# Substitutions in an antibody Fv directed at ribosomal protein bS6

The target is small ribosomal subunit protein bS6 from a Chloroflexota bacterium.

Target sequence: MRDYELLYIVHPQVDQEGLTAVIEEVKALIESTGGAVHKVEPWGLRRLAYPIQKVREGQYVLMQIGLDPQGVTEVKRGLKLKELIIRHLIVRMNE

Starting Fv, with VH and VL each numbered sequentially: VH: EVQLVESGGGLVQPGGSLRLSCAASGFTLSDYPMTWVRQAPGKGLEWVSVIGPGGGTNYADSVKGRFTISRHNSKNTLFLQMNSLRAEDTAVYYCARHDVLQGMDVWGQGTTVTVSS VL: DIQMTQSPSSLSASVGDRVTITCRASQSVDLDLNWYQQKPGKAPKLLIFAARLLETGAPSRFSGSGSGTDFTLTISSLQPEDFATYYCQQTYDASDATFGQGTKLEIK

Predicted complex (target, then binder):
């Protein structure tokens, strides 16, 4: 199991309860691959550098997670299927 | 205006050490994955290292164990500590910001490292 | 780990020509593919991101296409200022965001 940082952007119209639900869905997705979520840092609403799907803002969430290398592809696939997640980026932590 | 400025390059002997700096202005460095990319004379771009917003790091195999990426958030500055330098580390070193949406959208001007006897 | 292969390594073309450069990934990178332009002595400059989206301020004669493993950068009508080396880069694995080897574009 290796450590990763996951940064993702949630649709700006999602309210606080909805954001909590999206975060729990992402956590469940990660755990379904045998992974773990170590830390969740919601960053709040931020302006996008480029409009996506006609929105100019998004809610950024940073997670520190553990995944087996083969689980990364499965997590990216699951994230792409979530309508409310506009974009994501996964960076492997540590050597 | 958003800007990155590298410094700290120079001539160093094989086995030596050098520390590169990258000063960011116009944005908060710790809000983005920050990357070092190098380019040997007459060659293409080679990804070197990344530090994520949460402080996680990764390295290309060619530099792993010898290079350390770090940052100082209150100074808004990225660093690359390069140890055990080899002739093949000779390159222009760029720092770049990785936007989640746009890839590497901001680059510095580069700083030159020459490893030679 | 994801290898990016560009073709051709170099080409010569005349002002006004349509130019096509290709990039192949060793595995699918979905749409996480960027194109950069680099002029001699200068830092690379982002042209295309997400395989198909033009960076703000980039000339509209540049376009990108493709998904998965096969990608293309097209210059619809080559201009004198387009002499440069062009690089593709995958960011599907942002912790090893590899570049293609580059395509040098020269004027005849």

All structures and effects on binding described here are computed predictions, not laboratory measurements.

## Step 1. VH Pro53Ile

The predicted effect of VH Pro53Ile on binding is essentially null, so the starting design remains the incumbent. Both residues lie against target Trp43 from CDR-H2. Isoleucine, which has the amide hydrogen that proline lacks, adds a backbone hydrogen bond to target Glu5, without evident benefit.

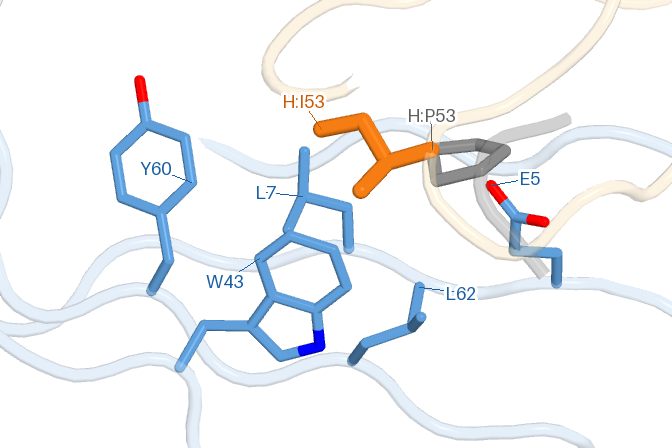
VH Pro53Ile near target Glu5, Trp43 and Leu62, with the old side chain gray, the new one orange and target residues blue. Throughout, dashed lines are the polar contacts of just the one model drawn; a bond that most other predictions lack is treated as absent in the text.

## Step 2. VH Gly52Ser

VH Gly52Ser: no appreciable change in modelled binding, and the incumbent stands. Where this CDR-H2 glycine only grazes target Glu5, serine hydrogen-bonds to it and also contacts target Val91. A salt bridge appears between VL Asp93 and target Arg92, but VH Gly55 loses its backbone bond to Glu5, so gains and losses may cancel.

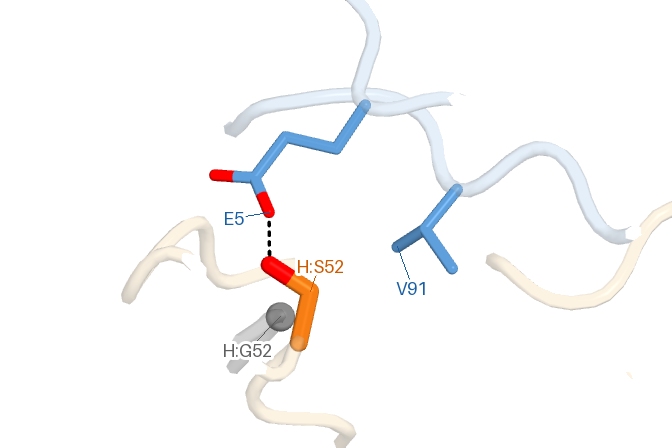
VH Gly52Ser with target Glu5 and Val91.

## Step 3. VH Asp99Phe and VL Leu53Phe

All told, the variant with VH Asp99Phe and VL Leu53Phe is predicted to bind far more weakly and is dropped. In the incumbent, the CDR-H3 aspartate brushes target Ala49 and the CDR-L2 leucine rests on target Tyr50. The variant cannot be placed reliably. Two new rings may crowd this target loop, but their effects cannot be separated.

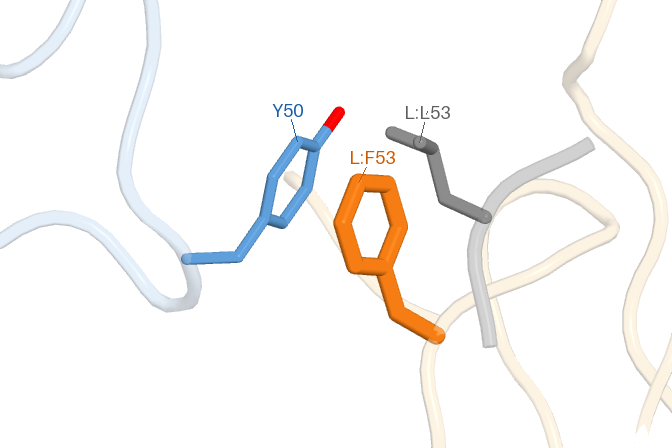
VL Leu53Phe with target Tyr50.

## Step 4. VH Val100Met

For VH Val100Met, the computed effect on binding is neutral, and valine stays. This CDR-H3 valine covers a hydrophobic patch formed by Leu7, Ile9 and Leu89 on the target's strands. Methionine keeps both leucines but gives up Ile9, suggesting that the patch tolerates a longer nonpolar side chain without rewarding it.

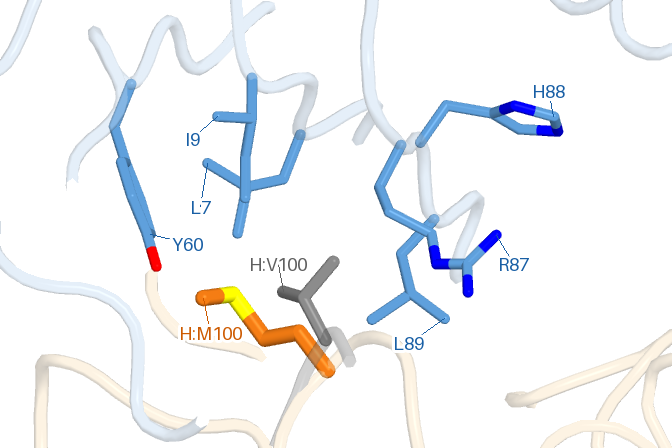
VH Val100Met with target Leu7, Ile9 and Leu89.

## Step 5. VH Asp31Asn

VH Asp31Asn: a worse binder in the prediction, and not retained. The CDR-H1 aspartate forms a salt bridge with target Arg46, whereas the variant has no dependable pose. Asparagine is similar in size but neutral, which points to the charge as the useful feature.

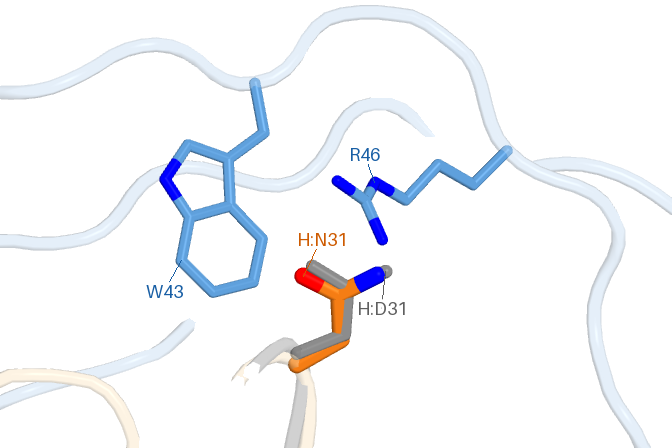
VH Asp31Asn with target Trp43 and Arg46.

## Step 6. VH Asn58Thr

Overall, the VH Asn58Thr variant is expected to bind more strongly and becomes the incumbent. The CDR-H2 asparagine makes only glancing contact with target Arg92 and Asn94, while threonine hydrogen-bonds to the Arg92 backbone. VH Val100 also gains contact with target Arg87 and His88, so the new bond may seat the Fv better along this strand.

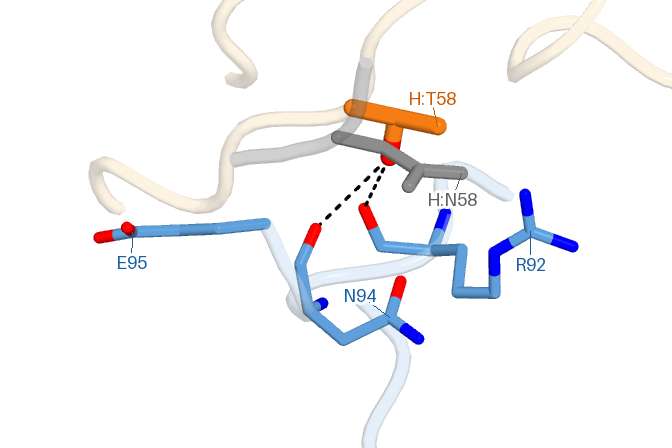
VH Asn58Thr with target Arg92, Asn94 and Glu95.

## Step 7. VH Gln102Phe

The modelled effect of VH Gln102Phe on binding is unfavorable, so glutamine is kept in CDR-H3. Phenylalanine preserves the contact with target Tyr50 and adds target Ala49, while a backbone hydrogen bond between VH Thr57 and target Glu95 disappears. The local contacts do not explain the decline.

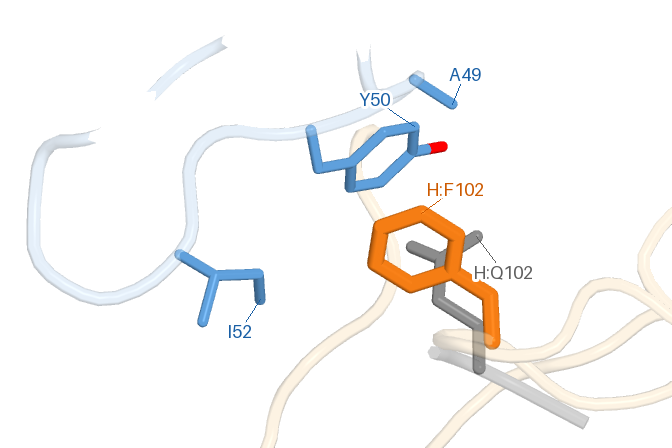
VH Gln102Phe with target Ala49, Tyr50 and Ile52.

## Step 8. VH Tyr59Trp and VL Leu53Val

VH Tyr59Trp with VL Leu53Val: a worse predicted binder, and neither is carried forward. In CDR-H2, tryptophan leans on target Asn94, where tyrosine only skims target Glu95. In CDR-L2, the shorter valine loses leucine's marginal contact with target Arg87. VH Thr57 also loses its backbone bond to Glu95, and VH Val100 its contact with Arg87. Either substitution, or both, could be responsible.

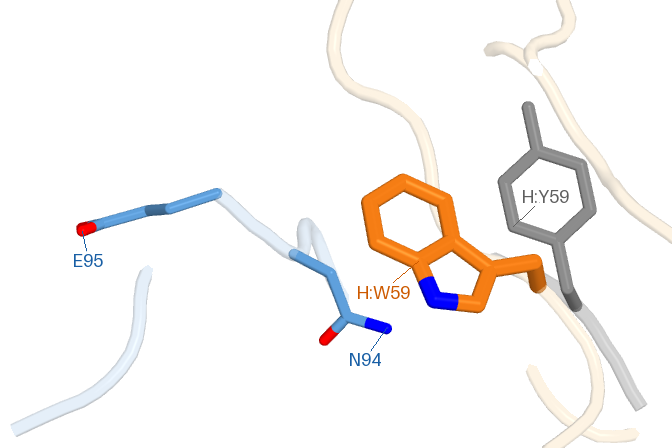
VH Tyr59Trp with target Asn94 and Glu95.

## Step 9. VH Gly55Thr

The VH Gly55Thr variant is computed to bind far more weakly and is discarded. The glycine backbone hydrogen-bonds to target Glu5; with threonine, no credible complex emerges. A β-branched residue may be unable to adopt the CDR-H2 conformation that glycine allows.

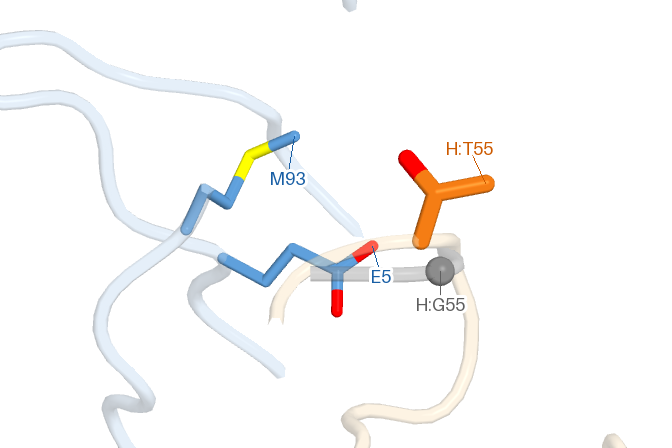
VH Gly55Thr with target Glu5 and Met93.

## Step 10. VH Pro33Thr

The predicted effect of VH Pro33Thr on binding is negligible, and proline remains. This CDR-H1 ring sits against target Leu89 and Val91, which threonine scarcely reaches. Close packing from this position therefore seems dispensable.

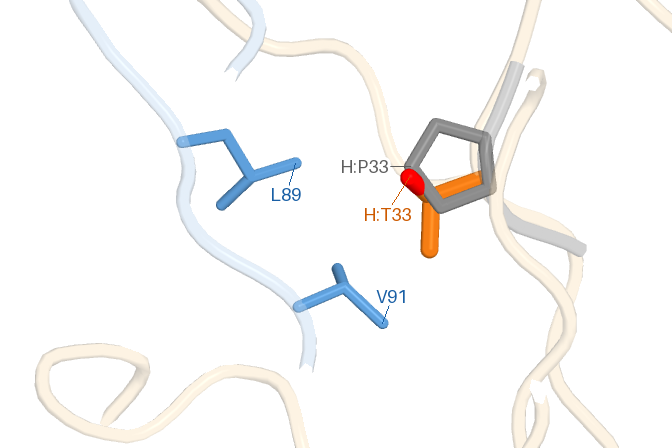
VH Pro33Thr with target Leu89 and Val91.

## Step 11. VL Asp32Asn

VL Asp32Asn: a far worse binder as modelled, leaving the incumbent in place. The CDR-L1 aspartate has only slight contact with target Lys80, yet the variant cannot be positioned with confidence. Attraction to the lysine may matter more than the sparse contact suggests.

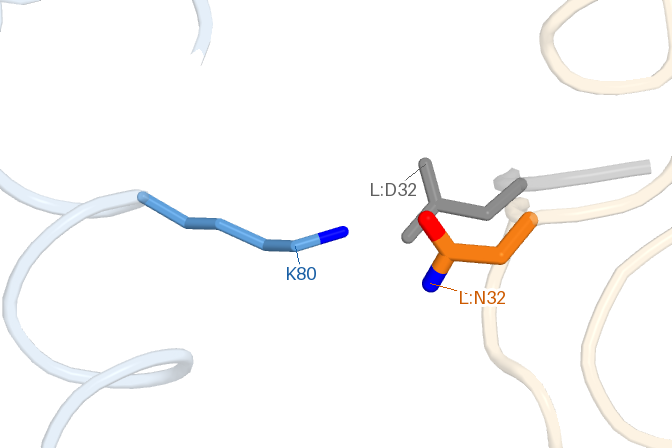
VL Asp32Asn with target Lys80, the variant laid onto the earlier design's pose.

## Step 12. VL Asp32Gly

All told, the VL Asp32Gly variant is expected to bind far more weakly and is set aside. Removing the side chain near target Lys80 again leaves the pose uncertain. Asparagine and glycine differ in size but both lack the carboxylate, making lost charge the likeliest common cause.

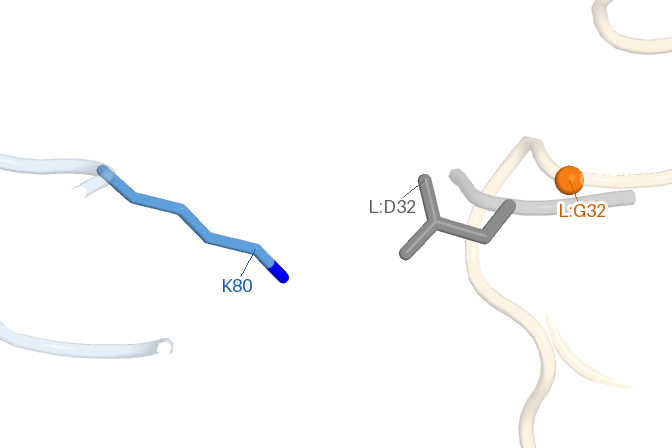
VL Asp32Gly with target Lys80.

## Step 13. VH Leu101Ile

The computed effect of VH Leu101Ile on binding is strongly favorable, and it joins VH Asn58Thr in the incumbent. The CDR-H3 leucine nestles among target Ile9, Leu48, Ile52 and Arg87, and isoleucine keeps all but Ile52. VL Leu54 gains a backbone hydrogen bond to target Tyr50, while VH Thr57 loses its bond to target Glu95. Branching nearer the backbone may improve the loop's fit in this largely hydrophobic site, though the contacts do not fully explain so large a gain.

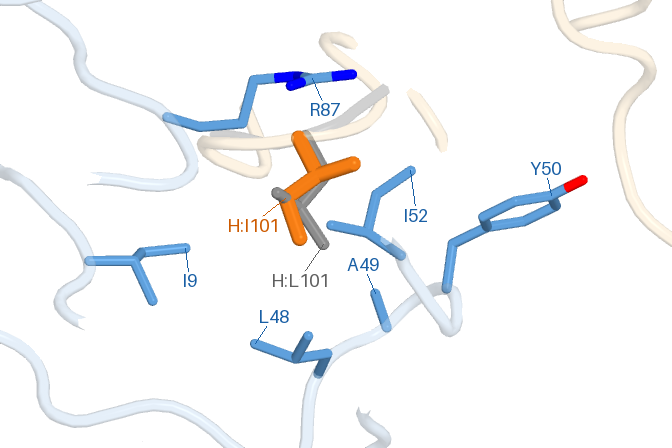
VH Leu101Ile with target Ile9, Leu48, Tyr50, Ile52 and Arg87.

## Step 14. VH Gly56Asn

VH Gly56Asn: a far worse predicted binder, and glycine is retained. The glycine backbone bonds to target Glu5, whereas asparagine makes no consistent contact and the Fv adopts a different pose. As at VH position 55, CDR-H2 may depend on glycine's small size or backbone freedom.

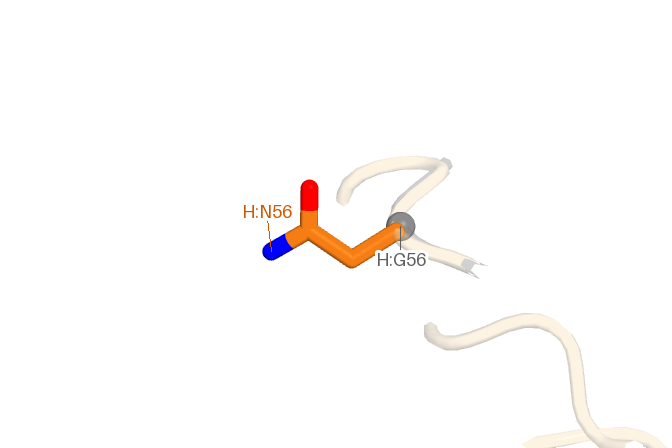
VH Gly56Asn, with the earlier binder laid onto the variant's pose and no target residue near enough to draw.

## Step 15. VH Pro53Ile and VH Gly54Ser

Taken together, VH Pro53Ile and VH Gly54Ser are predicted to strengthen binding, and both enter the incumbent. Isoleucine keeps proline's contact with target Trp43, reaches target Leu62 and adds a backbone bond to target Glu5. Serine keeps glycine's backbone bond to Glu5 and adds another through its hydroxyl, while VH Gly55 and Gly56 release theirs. VH Val100 gains target Tyr60, and VH Thr58 trades its hydrogen bond to target Arg92 for packing.

VH Pro53Ile alone is neutral in step 1, so the gain may come from the serine, the pairing or the changed background.

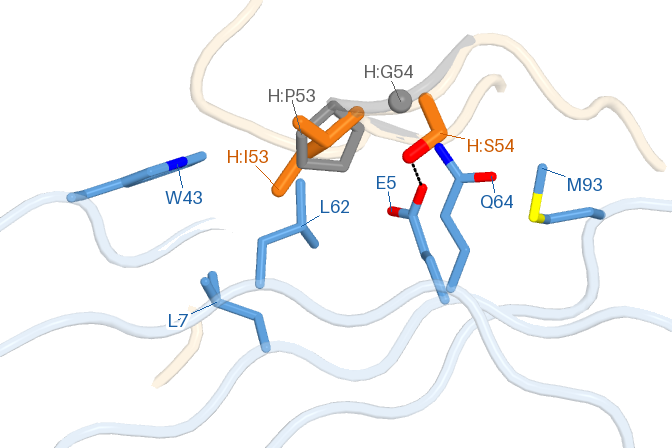
VH Pro53Ile and VH Gly54Ser with target Glu5, Trp43 and Leu62.

## The resulting design and the target's preferences

The best design carries VH Pro53Ile, Gly54Ser, Asn58Thr and Leu101Ile. It is predicted to bind far better than the starting Fv, with a confidently modelled interface.

Final Fv: VH: EVQLVESGGGLVQPGGSLRLSCAASGFTLSDYPMTWVRQAPGKGLEWVSVIGISGGTTYADSVKGRFTISRHNSKNTLFLQMNSLRAEDTAVYYCARHDVIQGMDVWGQGTTVTVSS VL: DIQMTQSPSSLSASVGDRVTITCRASQSVDLDLNWYQQKPGKAPKLLIFAARLLETGAPSRFSGSGSGTDFTLTISSLQPEDFATYYCQQTYDASDATFGQGTKLEIK

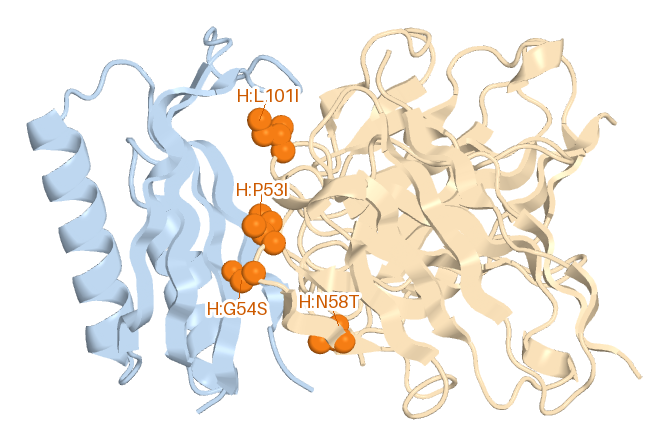
The final complex, with the target pale blue, the binder pale orange and side chains that differ from the start as orange spheres.

The predictions favor nonpolar CDR-H3 side chains against target Leu7, Ile9, Leu48 and Leu89. Valine or methionine serves at VH 100, while isoleucine is much preferred to leucine at VH 101. In CDR-H2, they favor hydrogen-bond donors around target Glu5, supplied by VH Ile53 and Ser54 together, and threonine at VH 58 beside target Arg92.

They also favor acidic residues opposite the target's basic ones: VH Asp31 at Arg46, and VL Asp32 near Lys80, which forms a salt bridge with the unvaried VL Asp30. The changes to avoid are neutralizing VH Asp31 or VL Asp32 and, judging from one substitution each, replacing VH Gly55 or Gly56. Every variant with a new or larger aromatic ring is also predicted to bind worse, although only VH Gln102Phe shows this in isolation.